Nanobody recognition of a VapC ribonuclease

The target is a VapC toxin family PIN domain ribonuclease from unclassified Chloroflexota: MQCCNRGPKVIYLDTSALVKRYVEERGSEIIHTFFEKEEGKFTAKIAYVEALAAFSRRRREGGISGNDYVSLCHLFESEWETYMDIVELTDEVLKATRRLIDSYPLRGLDAIHLASALLIRDKTREEITFICSDKNLLDAA

The starting nanobody, numbered sequentially along its chain, is: QVQLVESGGGLVQAGGSLRLSCAASGFTSSSYTPAWYRQAPGKEREWVAAIAWATGKTKYADSVKGRFTISRDNAKNTVYLQMNSLKPEDTAVYYCYVHYRRQYWGQGTQVTVSA

Predicted starting complex, target first:
């Protein structure tokens, strides 16, 4: 049995993982369990725009109703301000993305998410669980 | 099974006050953000106010700022909407909203404000 007196574990959610809290799809069940725990929840500031765009796309494709879209956006905005710890897109993060892109075949936004997660790990000295839709490529974080 | 039970609606004169309650059950997570919505006849459902349960931080629609106050009672797992200085345009069915894995809505409580 693992020690139960450690401080809260820290998770990092990329946008694909974050969206699964708000829109039911494959993998949402595991995301719900993370939100029900008293763990720190980090993401990058770009996830704000990315998540809202994802909600709008699902509305246009008929995956959520217009009324559900409105309520979902309000919920997301409220929780963004209150429950999420946001990593700013700083020059430090950008420099880290350059090294990551040099070393791995990452899209720009994925590199920002990974760099942001690594920065949080380095600054907090906590173990961090990186949650994304491509589990295999990003488990190394 | 998540249940949301609203109460406190009724008929009131313009300028009056009402307090709505939403008793929630079927979950214990502190990481959620209850909200109130309202829907007048022939109109779209409108967001009114929200409160982050863990912190107590509140948000309000511009149309109700300064008149309505959302609050919560942790011990009773209950969300309140104190509505003051009511106007005829506040007439609507008021719905409690919670997202706990999916969206849940209460049955609604009618608020009618007469001129």
């Amino acid at each position: 049995m693992q020690c139960c007196n450690r401080g809260p574990k820290v998770i990092y959610l990329d946008t694909s993982a974050l969206v699964k809290r708000y829109v039911e799809e494959r993998g949402s069940e595991i995301i719900h369990t993370f939100f029900e725990k008293e763990e720190g929840k980090f993401t990058a500031k770009i996830a704000y725009v990315e998540a809202l765009a994802a909600f709008s796309r699902r509305r246009r494709e008929g995956g959520i109703s217009g009324n559900d879209y409105v309520s979902l956006c309000h919920l997301f905005e409220s929780e963004w301000e209150t429950y999420m710890d946001i990593v700013e897109l700083t020059d430090e993060v950008l420099k880290a993305t350059r090294r990551l892109i040099d070393s791995y075949p990452l899209r720009g936004l994925d590199a920002i998410h990974l760099a942001s997660a690594l920065l949080i790990r380095d600054k907090t000295r906590e173990e961090i669980t990186f949650i994304c839709s491509d589990k295999n490529l990003l488990d190394a974080a | 099974q998540v249940q949301l039970v609203e109460s406190g609606g009724g008929l009131v004169q313009a300028g009056g006050s009402l307090r709505l309650s939403c008793a929630a059950s079927g979950f214990t997570s502190s990481s959620y953000t209850p909200a109130w919505y309202r829907q007048a006849p022939g109109k779209e459902r409108e967001w009114v106010a929200a409160i982050a349960w863990a912190t107590g931080k509140t948000k309000y629609a511009d149309s109700v700022k300064g008149r309505f106050t959302i609050s919560r009672d942790n011990a009773k797992n209950t969300v309140y909407l104190q509505m003051n200085s009511l106007k005829p345009e506040d007439t609507a069915v008021y719905y409690c909203y919670v997202h706990y894995r999916r969206q849940y809505w209460g049955q609604g409580t009618q608020v009618t404000v007469s001129a």

All structures and binding outcomes here are computer predictions, with nothing measured in the laboratory.

1. The nanobody's CDR1 takes S to T at position 30 and S to D at 31, and CDR3 takes R to Y at 101. The serines hydrogen-bond to target E38, Y83 and R21, while R101 lies against H32 and pairs with E36. Predicted binding is greatly reduced, and no reliable pose emerges. Adding an acid and removing a base may both be costly near these glutamates.

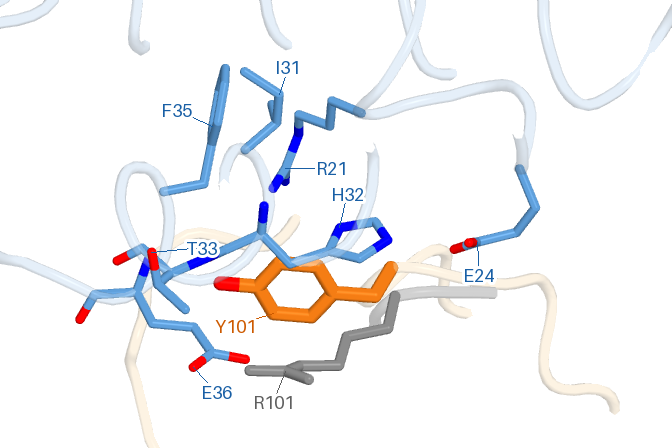
R to Y at 101, overlaid on the earlier pose near target H32 and E36, with the old side chain gray, the new orange and target residues blue. Only one of the repeated predictions is pictured each time, with dashes for its possible hydrogen bonds; the text follows the consensus of the predictions, so the two can differ.

2. The changes are W to R at position 53 and T to P at 55 in CDR2, and Y to P at 97 in CDR3. The old residues respectively graze target Y83, meet T82 and rest against S71. Predicted binding is sharply reduced. R53 reaches target E38 and Y83 but nears the like-charged K41. Neither proline holds a contact, and both may strain the backbone.

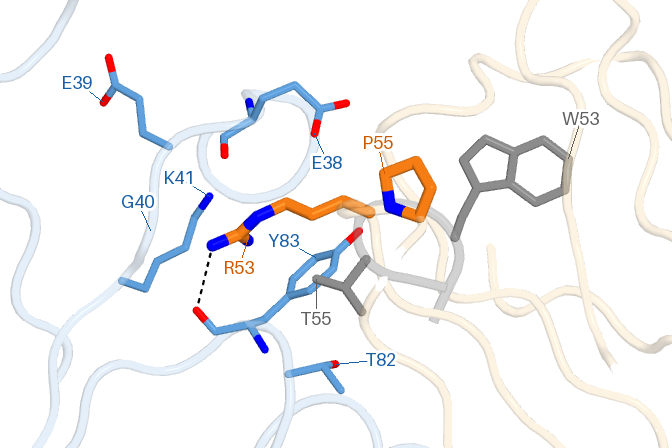
W to R at 53 and T to P at 55, near target E38, K41, T82 and Y83.

3. A to T at position 52, which touches target T82, accompanies R to Y at 101, again replacing the partner of target E36. The model finds no dependable pose, and predicted binding is greatly reduced. Tyrosine at 101, shared with round 1, is a suspect but is never tested alone.

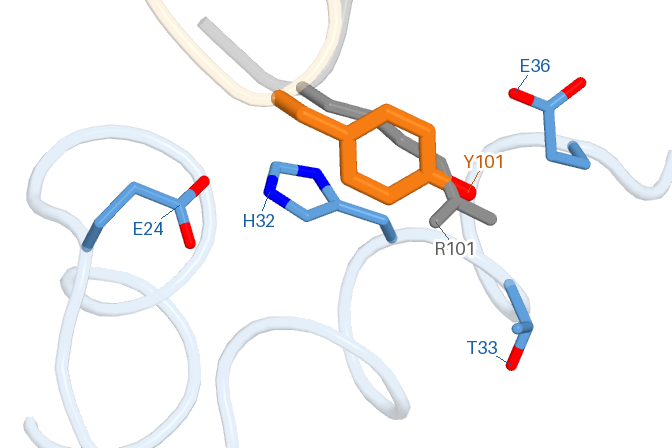
R to Y at 101, near target H32 and E36.

4. This round combines Y to I at position 32, Y to F at 100 and R to W at 101. Y32 bonds through its backbone to target Y83, while Y100 and R101 engage E36. Predicted binding is much reduced, with no trustworthy pose. Hydrophobic replacements plausibly suit this acidic patch poorly.

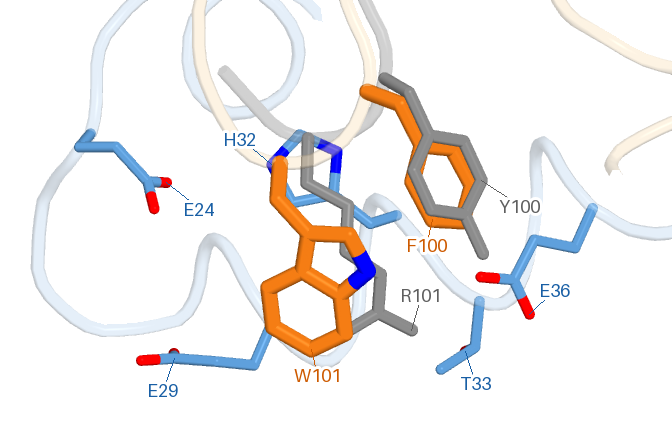
R to W at 101 and Y to F at 100, near target H32 and E36.

5. CDR2 receives A to L at positions 50 and 54, where the alanines skim target S78 and contact Y83, respectively. The result is reduced predicted binding. L50 meets S78 and L54 lies against E38, but the R101 salt bridge and the contacts of A52 with T82 and K59 with S78 disappear. Extra bulk may displace the nanobody.

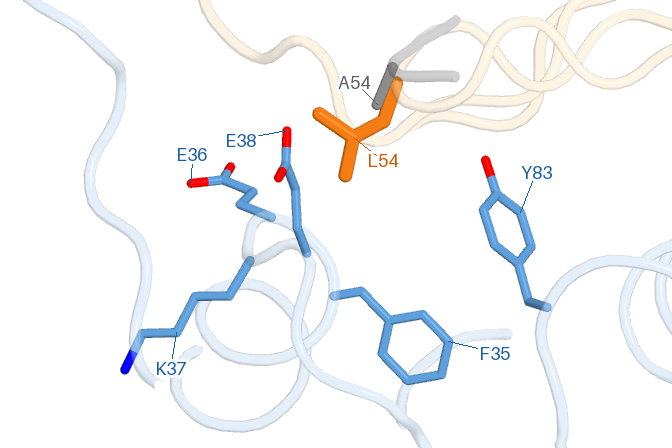
A to L at 54, near target E38 and Y83, with the old binder overlaid on the new pose.

6. The changes are S to N at position 30, which bonds to target E38 and Y83, and T to N at 55, which rests against T82. Predicted binding is improved, and this becomes the parent sequence. N55 hydrogen-bonds to the T82 backbone, while binder S29, S31 and the N30 backbone bond to target E36. This network may outweigh the loss of R101's salt bridge to E36.

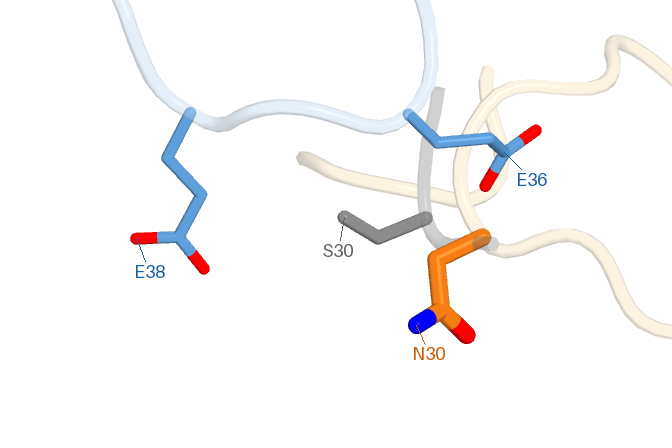
S to N at 30, near target E36 and E38.

7. N to D at position 30 and N to Q at 55 replace the residues bonding to target E36 and the T82 backbone. Against the new parent sequence, predicted binding is reduced. D30 sits near target E38, probably repelled, and the longer Q55 touches T82 without bonding. Binder S29 and S31 release E36, although Y100 and R101 regain it.

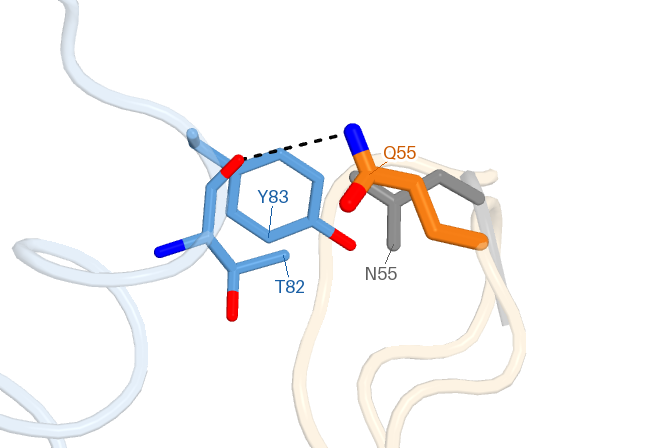
N to Q at 55, near target T82 and Y83.

8. The round brings Y to A at position 32, A to V at 52 and H to F at 99. Y32 bonds through its backbone to target Y83, which A52 now touches; H99 contacts Y22 and L75 and bonds to the Y22 backbone. Predicted binding is improved, and all three changes carry forward. F99 nestles against target R21, Y22 and L75, V52 meets E79 and Y83, and A32 has no lasting contact. Better nonpolar packing may compensate for lost backbone bonds, though no change is isolated.

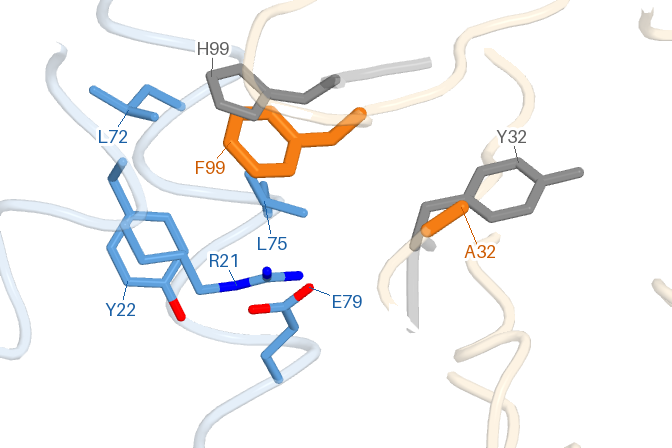
H to F at 99 and Y to A at 32, near target R21, Y22, L75 and E79.

9. W to F at position 53 alters a residue with no stable target contact. Predicted binding is reduced. F53 only brushes target Y83, while binder S29 and S31 lose their bonds to E36. Tryptophan may therefore support the neighboring CDR1 indirectly.

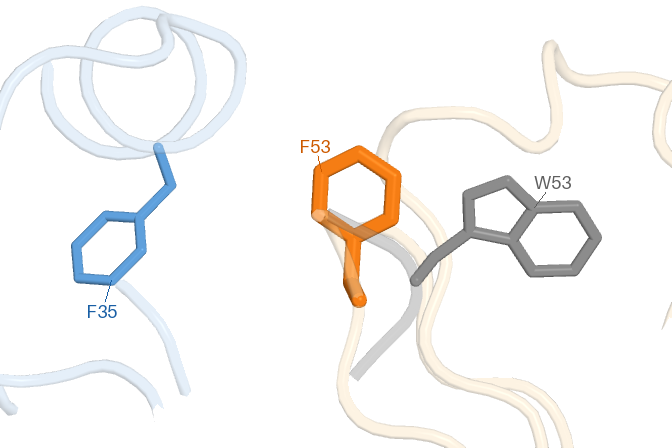
W to F at 53, near target F35.

10. S to L at position 31 replaces a serine that touches target F35, bonds to E36 and, through its backbone, to R21. This leaves predicted binding reduced. Leucine lies against E36 and Y83 but has no hydroxyl to offer, and the bonds from binder S29 to E36 and T33 to E79 also vanish. A small polar residue seems to fit better.

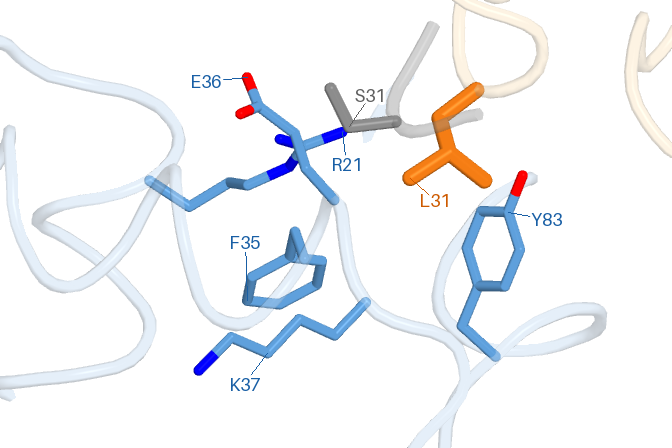
S to L at 31, near target R21, F35, E36 and Y83.

11. Y to T at position 97 removes a ring resting on target S71. Predicted binding is essentially unchanged, and the parent sequence stays. T97 makes no persistent contact, but framework Y37 hydrogen-bonds to S71, perhaps compensating.

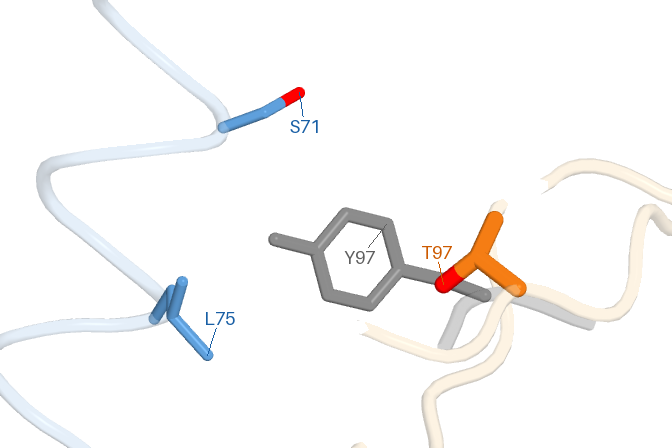
Y to T at 97, near target S71 and L75.

12. S to N at position 29, a partner of target E36, comes with F to E at 99, which lies against R21, Y22 and L75. Predicted binding is greatly reduced, and no pose is credible. Burying a carboxylate beside Y22 and L75 is a likely cost, though N29 may contribute.

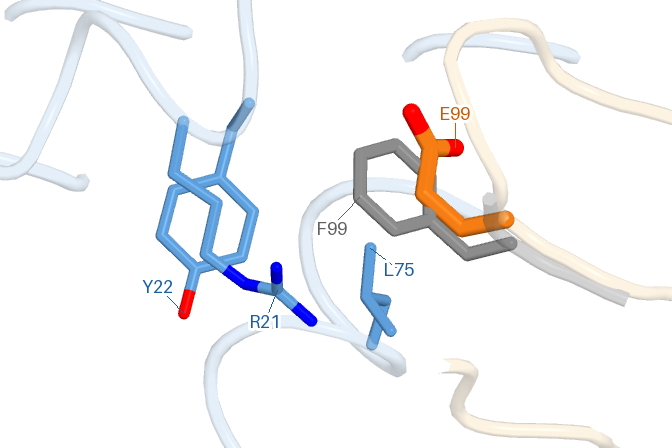
F to E at 99, overlaid on the earlier pose near target R21, Y22 and L75.

13. The changes are S to Y at position 29, S to R at 31 and K to Q at 57. Both serines bond to target E36, and K57 touches T82. Together they give reduced predicted binding. Y29 and Q57 lack steady contacts, and R31 bonds to the E36 backbone without forming a salt bridge. A complementary charge apparently cannot replace well-placed hydroxyls here.

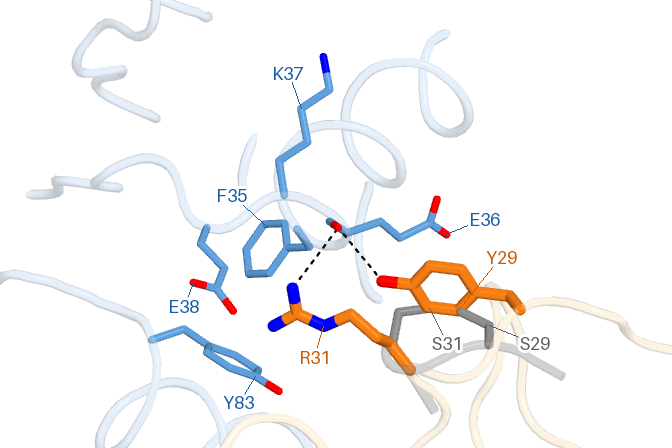
S to R at 31 and S to Y at 29, near target F35, E36 and E38, with the old binder overlaid on the new pose.

14. P to A at position 34 alters a CDR1 residue with no regular target contact. Predicted binding is improved, and the variant becomes the parent sequence. A34 makes no steady contact either, so the interface offers no explanation. Removing proline may relax the backbone beside binder T33.

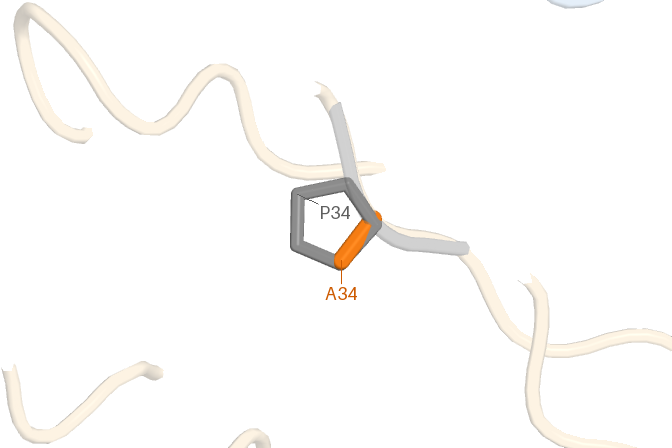
P to A at 34, with no target residue close enough to draw.

15. R to H at position 101 replaces an arginine that now pairs with target E29 and leans on H32. Predicted binding is about the same, so arginine stays. H101 keeps the H32 contact, and binder T28 gains a bond to E36. The salt bridge appears dispensable.

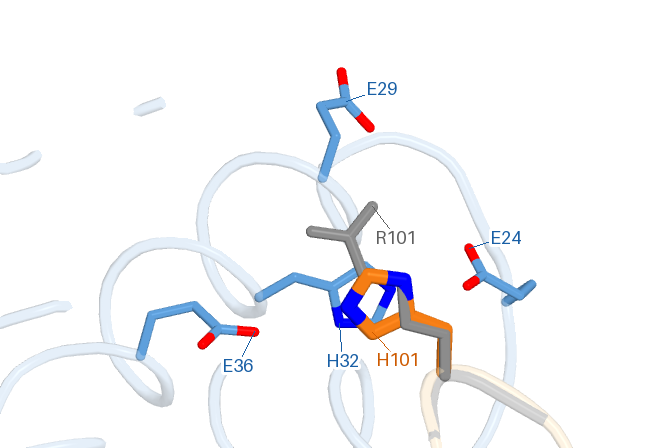
R to H at 101, near target E29 and H32.

16. A to W at position 54, against target Y83, joins R to N at 101, beside E29 and H32. For this pair, predicted binding is reduced. W54 covers T82 and Y83 and N101 retains H32, but the salt bridge and binder N55's bond to T82 are lost. As in round 5, bulk at 54 may unsettle CDR2.

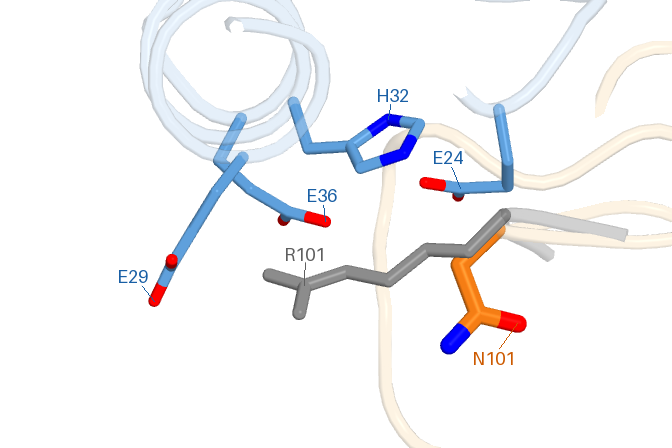
R to N at 101, near target E29 and H32.

17. The changes are N to K at position 55, which bonds to the target T82 backbone, and Y to G at 100, which grazes E36. Predicted binding is reduced. K55 touches T82 without bonding, G100 skims R21, and binder S31 loses its bond to E36. Like glutamine, lysine may be too long at 55.

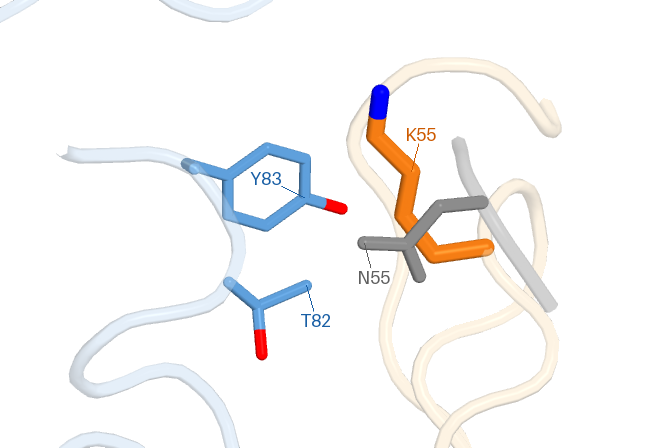
N to K at 55, near target T82 and Y83.

18. This round makes T to A at position 33, F to D at 99 and Y to K at 100. T33 touches target L75 and bonds to E79, F99 meets R21, Y22 and L75, and Y100 brushes E36. Predicted binding is severely reduced, without a reliable pose. An acid at 99 is again suspect, although losing the T33 hydroxyl could also matter.

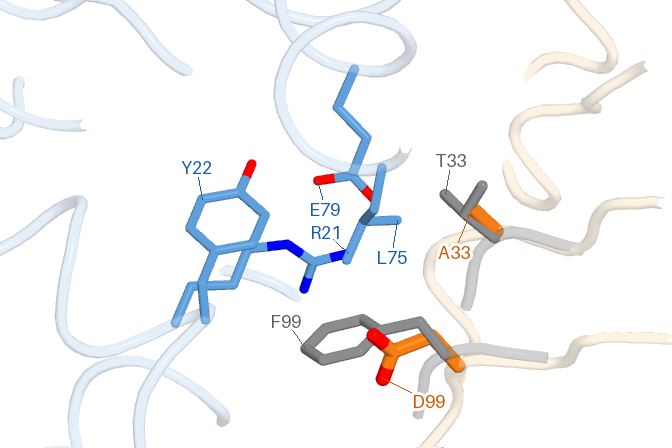
F to D at 99 and T to A at 33, overlaid on the earlier pose near target R21, Y22, L75 and E79.

The best design combines rounds 6, 8 and 14, carrying N30, A32, A34, V52, N55 and F99. Its modelled interface is confident, and its predicted binding is greatly improved over the start: QVQLVESGGGLVQAGGSLRLSCAASGFTSNSATAAWYRQAPGKEREWVAAIVWANGKTKYADSVKGRFTISRDNAKNTVYLQMNSLKPEDTAVYYCYVFYRRQYWGQGTQVTVSA

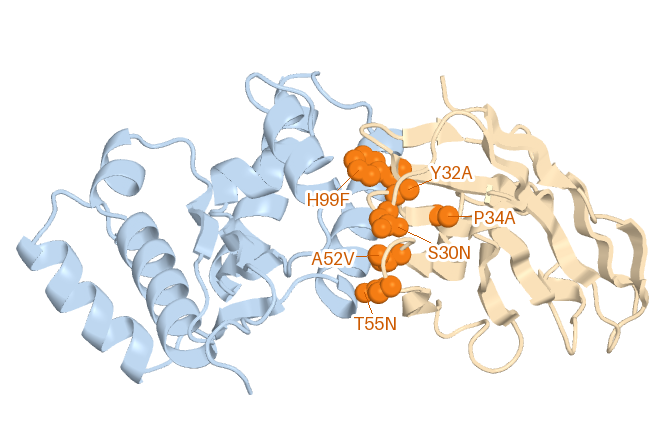
The final complex, with the target pale blue, the binder pale orange and side chains that differ from the start as orange spheres.

For this largely helical target surface, the predictions favor small hydroxyl residues at binder positions 29, 31 and 33, bonding to target E36 and E79, and an aromatic ring at 99 against R21, Y22 and L75. In CDR2 they favor compact nonpolar residues at 52 and 54 against target Y83, tryptophan at 53, and asparagine at 55 for the T82 backbone. Binder K59 pairs with target E81, while Y37, W47, Q103 and W105 cover the stretch around S71 and H74. Position 34 prefers alanine to proline, and 101 accepts arginine or histidine beside target H32. The predictions disfavor larger residues at 31 and, on evidence from combined changes only, acids at 30, 31 or 99, bulk at 54, long side chains at 55, prolines at 55 or 97, and tyrosine or tryptophan at 101.